Fitting an antibody to a mycobacterial DUF4352 protein

The surface this antibody covers is mostly loops and short stretches of strand, with exposed hydrophobic side chains lying among aspartates and arginines. It belongs to a DUF4352 domain-containing protein from Mycobacterium, and the binder is an Fv, the paired variable domains VH and VL. All structures here are modeled, and the effects on binding are estimates that no experiment has tested.

Target sequence: MRRNTALAWILVALAASGCLGARHASAPSINDEVRVGELAFTVTSINLGVPATGHRTVQGVFHVVNLMVQNKGDRPRSVFCQDQTLRDPAGKRYTNVANIESPGDLVRIDPGAKVLVKCAFDVPSGTLPAAIELRDSPYSRGVTVRLLGGG

Starting design: VH: QVQLVQSGAEVKKPGASVKVSCKASGYLKTNTRFHWVRQAPGQGLEWMGRILYGLGITKYAPRLQDRVTMTRDTSTSTVYMELSSLRSEDTAVYYCARSDQKSRDDYTTFDYWGQGTTVTVSS VL: DVVMTQSPLSLPVTLGQPASISCKSSQSLEEYDDLVDLNWFQQRPGQSPRRLIYKVSNRSSGVPDRFSGSGSGTDFTLKISRVEAEDVGVYYCMQGHGDPPTFGQGTRLEIK

Numbering is sequential along each chain, with no antibody scheme applied. Binder residues carry VH or VL, and residues without a chain label are the target's.

At the start, VH R33 in CDR-H1 forms a salt bridge with target D105, and VH R104 in CDR-H3 forms one with D83. CDR-H2 lays hydrophobic side chains over F62, A98 and I100, while VL reaches P76, S78 and P103. Each mutant is built on the running best and compared with it.

VH T30→V + VH N31→S + VH R33→S leaves predicted binding about unchanged. The valine gives up threonine's hydrogen bond to D122 but rests against N96, V97 and D122, while the short serines lose the bonds to D105. The pose shifts, and new packing may offset the lost polar contacts. The starting design stays.

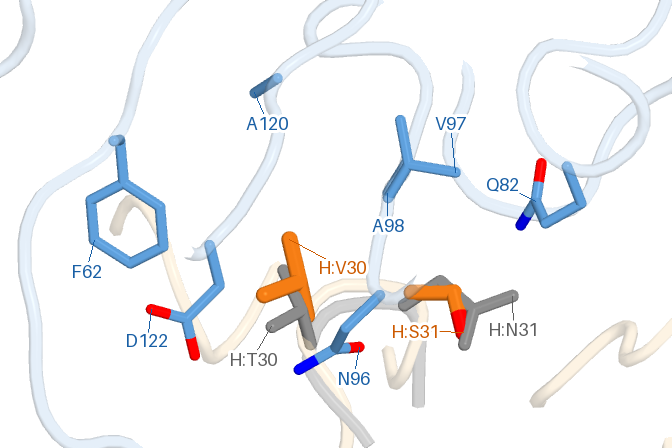
VH T30→V and VH N31→S near F62, N96, A98 and D122, with old side chains gray, new ones orange and target residues blue. Dashes in these pictures mark polar contacts in a single prediction; the description keeps to bonds found in a majority of the models.

VH N31→H + VH L52→D + VL E31→R comes out level in the prediction and is not kept. The histidine lies against Q82 instead of bonding to D105, the aspartate meets P103 where leucine met A98, and the arginine only grazes L106, as glutamate grazed R108.

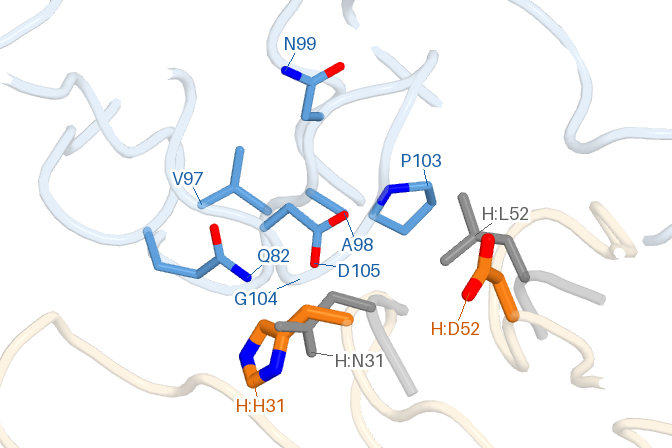
VH N31→H and VH L52→D beside target Q82, A98, P103 and D105.

With VL D33→E, the predicted effect is neutral. This CDR-L1 aspartate touches P76 and hydrogen-bonds to S78, whereas the longer glutamate finds no lasting partner. Those contacts seem to contribute little, and the running best is unchanged.

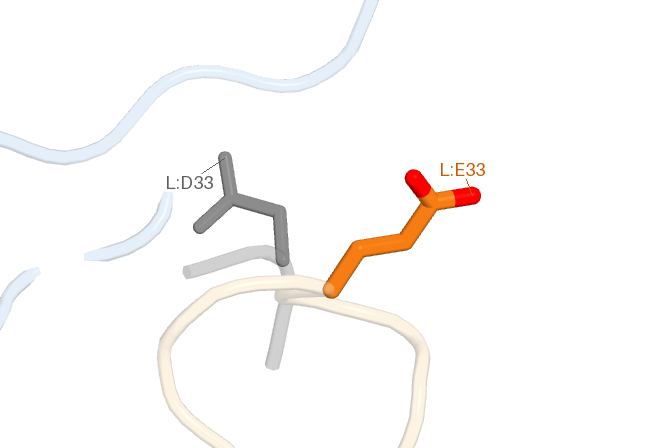
VL D33→E, with the old binder overlaid on the new pose and no target residue near enough to draw.

VH R33→E + VH S103→A + VH R104→S is predicted to weaken binding greatly, and yields no reliable pose. VH S103 only brushed F80, but the arginines supplied salt bridges and hydrogen bonds to the target backbone. Removing them and putting a negative charge near D105 plausibly does the damage, though the individual effects cannot be separated.

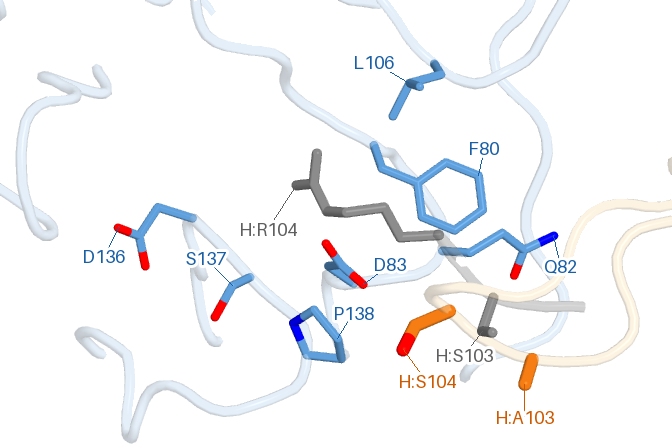
VH R104→S and VH S103→A, overlaid on the earlier pose near target F80, D83, D136 and P138.

VH R33→Y comes out behind in the prediction. Tyrosine cannot replace the salt bridge to D105, and the mutant's placement is too uncertain to read new contacts. Since serine was tolerated here alongside other mutations, the ring's bulk may matter as well as the lost charge.

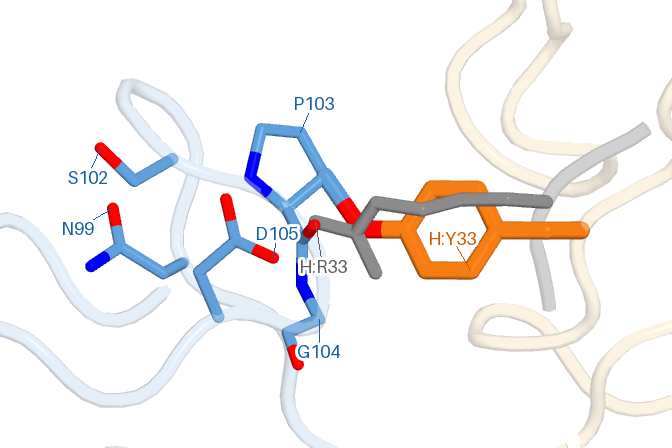
VH R33→Y beside target N99, P103, G104 and D105.

Predicted binding is essentially unchanged by VL D33→S, so the starting design still stands. Serine loses P76 and S78 and just skims R108 as the pose shifts. As with glutamate, the result suggests that the aspartate is dispensable.

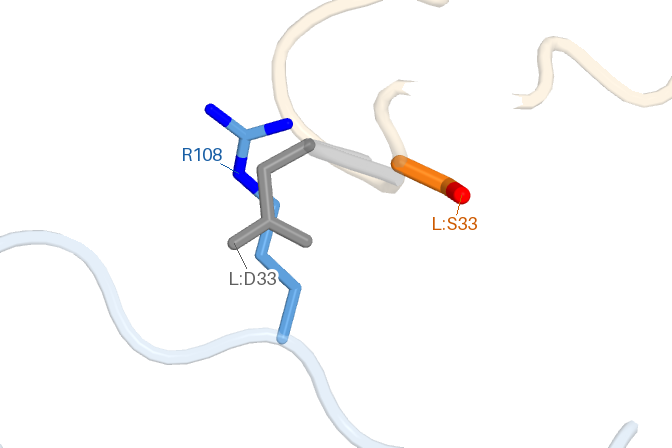
VL D33→S near target R108, with the old binder overlaid on the new pose.

VH Q101→S is predicted to strengthen binding and becomes the running best. The smaller CDR-H3 residue keeps glutamine's contact with F80 and hydrogen-bonds to D105, which loses its bond to VH N31. The Fv also shifts, bringing VH W47 against P103 and VH R50 to the backbone of S102. A shorter side chain may let this target loop seat more closely.

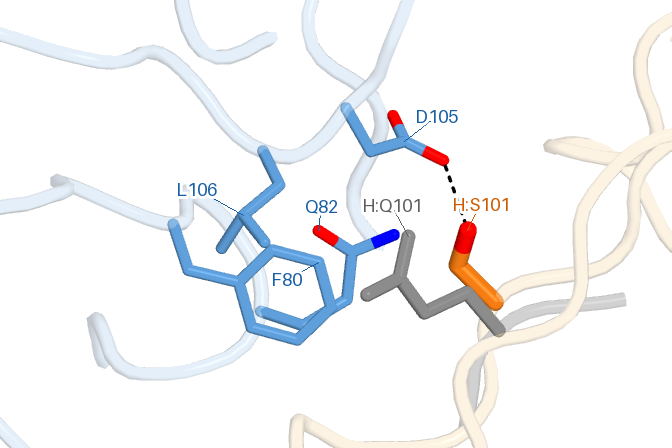
VH Q101→S among target F80, Q82, D105 and L106.

For VH L28→F, the predicted effect is positive, and the mutation is carried forward. Neither side chain holds a steady contact with the target, so the cause is unclear. An adjustment of CDR-H1 is possible: VH T30 now lies against N96 and V97, and VH N31 regains its hydrogen bond to D105 as VH S101 loses its own.

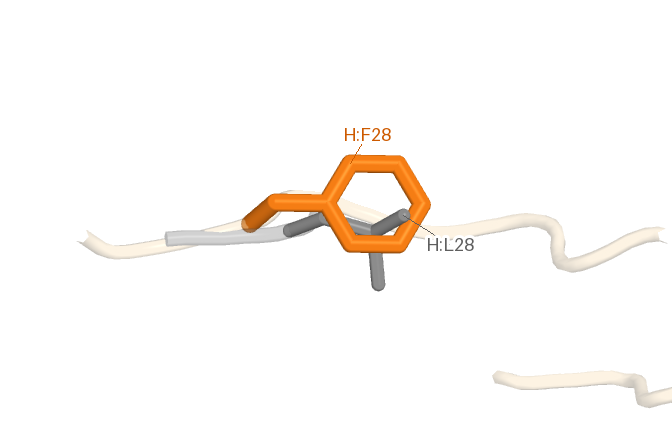
VH L28→F, with no target residue close enough to show.

VL D37→E makes no appreciable difference to predicted binding and is dropped. Neither acid at this CDR-L1 position engages the target consistently, so the extra length probably has nothing to reach.

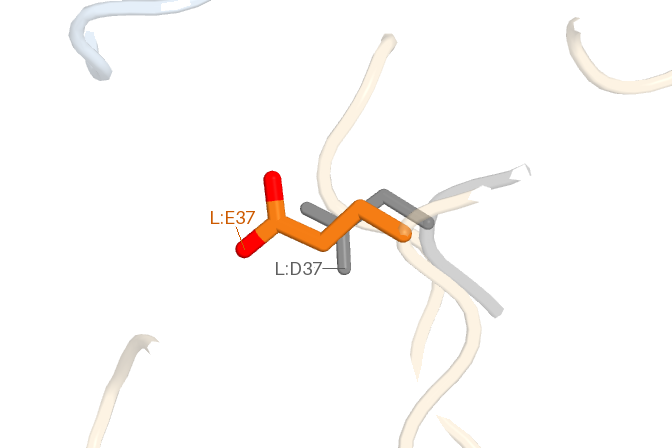
VL D37→E, with no target residue within drawing range.

Predicted binding is reduced by VH Y107→R. The CDR-H3 tyrosine rests on L106, and arginine keeps that contact while adding F80. Elsewhere, however, hydrogen bonds disappear between VH R104 and S78, VH R50 and P103, and VL L29 and R108. A flexible, charged residue on this hydrophobic patch may unsettle the surrounding interface.

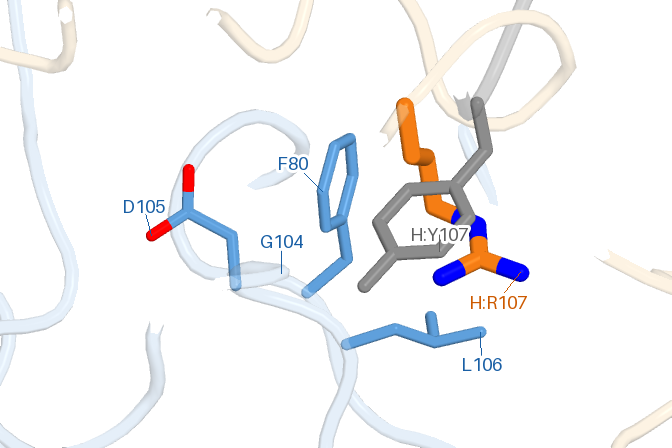
VH Y107→R next to target F80, D105 and L106.

VH R104→G comes out far behind in the prediction, with no dependable pose. The arginine pairs with D83, hydrogen-bonds to the backbones of S78 and D136, and lies against F80 and P138. Glycine offers no side chain and may also loosen the loop. This single mutation marks the arginine as a likely anchor, consistent with the earlier mutant that put serine here.

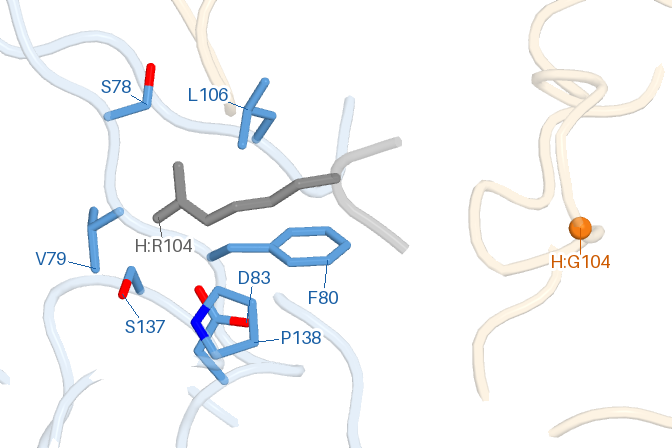
VH R104→G, overlaid on the earlier pose beside target S78, F80, D83 and P138.

VH Y107→F has a neutral predicted effect, and tyrosine stays. Phenylalanine covers L106 just as tyrosine does. Taken with the arginine result, this suggests that an uncharged ring suits the site and the hydroxyl is optional.

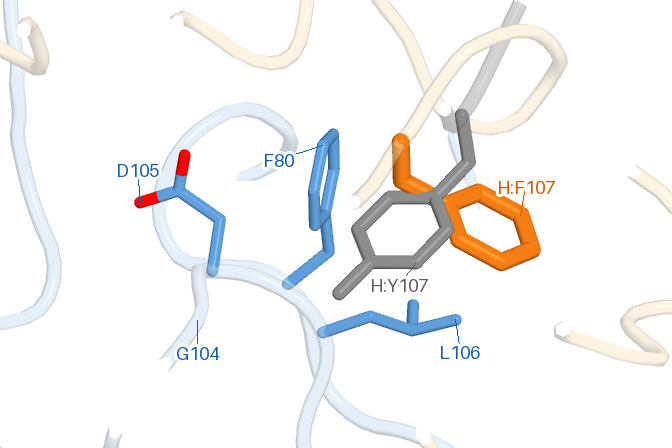
VH Y107→F next to target F80, D105 and L106.

With VH T30→Y + VH R33→K + VL D99→L, predicted binding is sharply reduced. The tyrosine reaches V58 but loses threonine's hold on V97 and D122. Lysine keeps the positive charge yet reproduces none of arginine's bonds to N99, P103 and D105, and the CDR-L3 leucine loses touch with P103. The shifted pose appears to release that target loop, though no single mutation can be blamed.

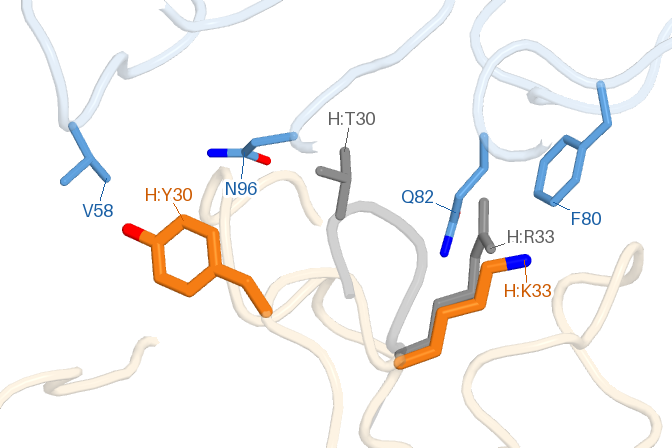
VH T30→Y and VH R33→K with target V58, F80, Q82 and N96, the old binder overlaid on the new pose.

VH G54→L + VL E31→D + VL L35→N comes out ahead in the prediction and becomes the running best. Where the CDR-H2 glycine scarcely reached A52, leucine sits against H55 and V58, and its backbone hydrogen-bonds to T53. In CDR-L1, aspartate keeps the bond to S78 but leaves R108, and asparagine settles onto L106, which leucine only brushed. Filling the space beside V58 is an appealing explanation, but that mutation is never tested alone.

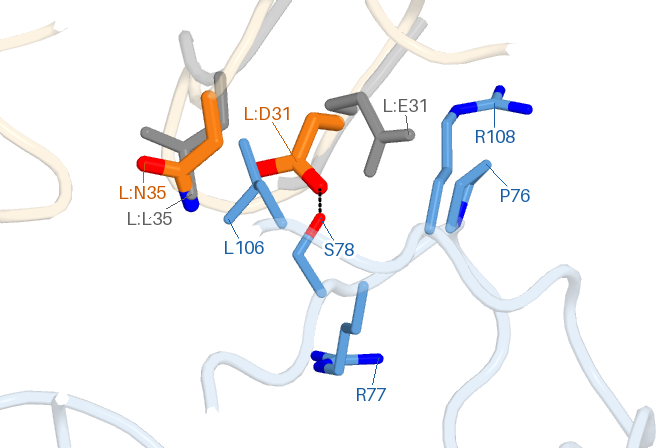
VL E31→D and VL L35→N near target S78, L106 and R108.

VL Y32→D + VL N35→L + VL D99→Y leaves predicted binding about the same and is not adopted. The aspartate adds salt bridges to R75 and R77, which tyrosine already touched, and leucine maintains the L106 contact. The new tyrosine stays on P103 but loses the hydrogen bond to S102. Gains and losses may cancel, and exposed salt bridges often add little because water competes for the charges.

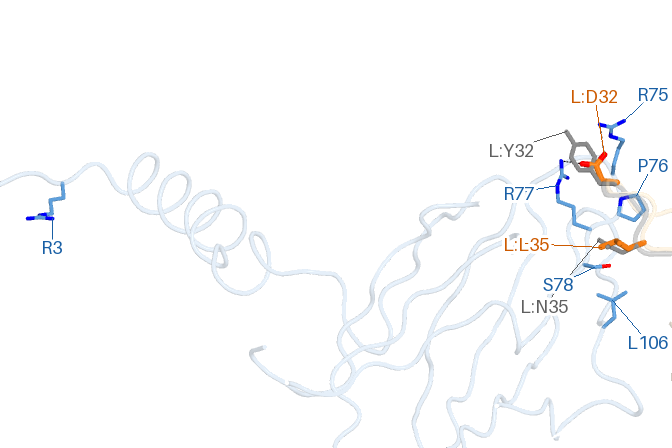
VL Y32→D and VL N35→L beside target R75, P76, R77 and L106.

The best design overall carries VH L28→F + VH G54→L + VH Q101→S + VL E31→D + VL L35→N. Its predicted binding is greatly improved over the start, and its interface is modeled with confidence. In this complex VH F28 does reach the target, joining VH Y53 and VH L54 around H55.

Final design: VH: QVQLVQSGAEVKKPGASVKVSCKASGYFKTNTRFHWVRQAPGQGLEWMGRILYLLGITKYAPRLQDRVTMTRDTSTSTVYMELSSLRSEDTAVYYCARSDSKSRDDYTTFDYWGQGTTVTVSS VL: DVVMTQSPLSLPVTLGQPASISCKSSQSLEDYDDNVDLNWFQQRPGQSPRRLIYKVSNRSSGVPDRFSGSGSGTDFTLKISRVEAEDVGVYYCMQGHGDPPTFGQGTRLEIK

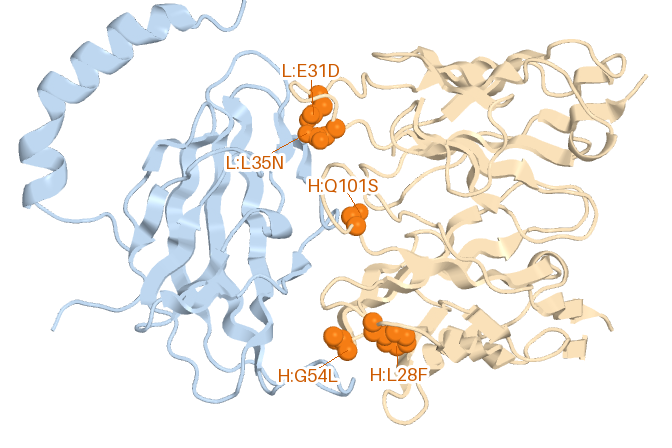
The whole final complex, with the target pale blue, the binder pale orange and side chains that differ from the start as orange spheres.

The predictions favor a binder built around arginine at VH 104, where one side chain meets the charge of D83, nearby backbone and the hydrophobic faces of F80 and P138. They also favor arginine at VH 33 facing D105, although serine is tolerated in one combination. Around these, they prefer a small polar residue at VH 101, phenylalanine at VH 28 and an aromatic ring at VH 107 over L106. Leucine at VH 54, aspartate at VL 31 and asparagine at VL 35 are supported as a set, while the changes tried at VL 33 and VL 37 offer no predicted gain. The choices to avoid are stripping the side chain from VH 104, placing tyrosine at VH 33 or arginine at VH 107, and assuming that a conserved charge or an extra salt bridge ensures a good fit.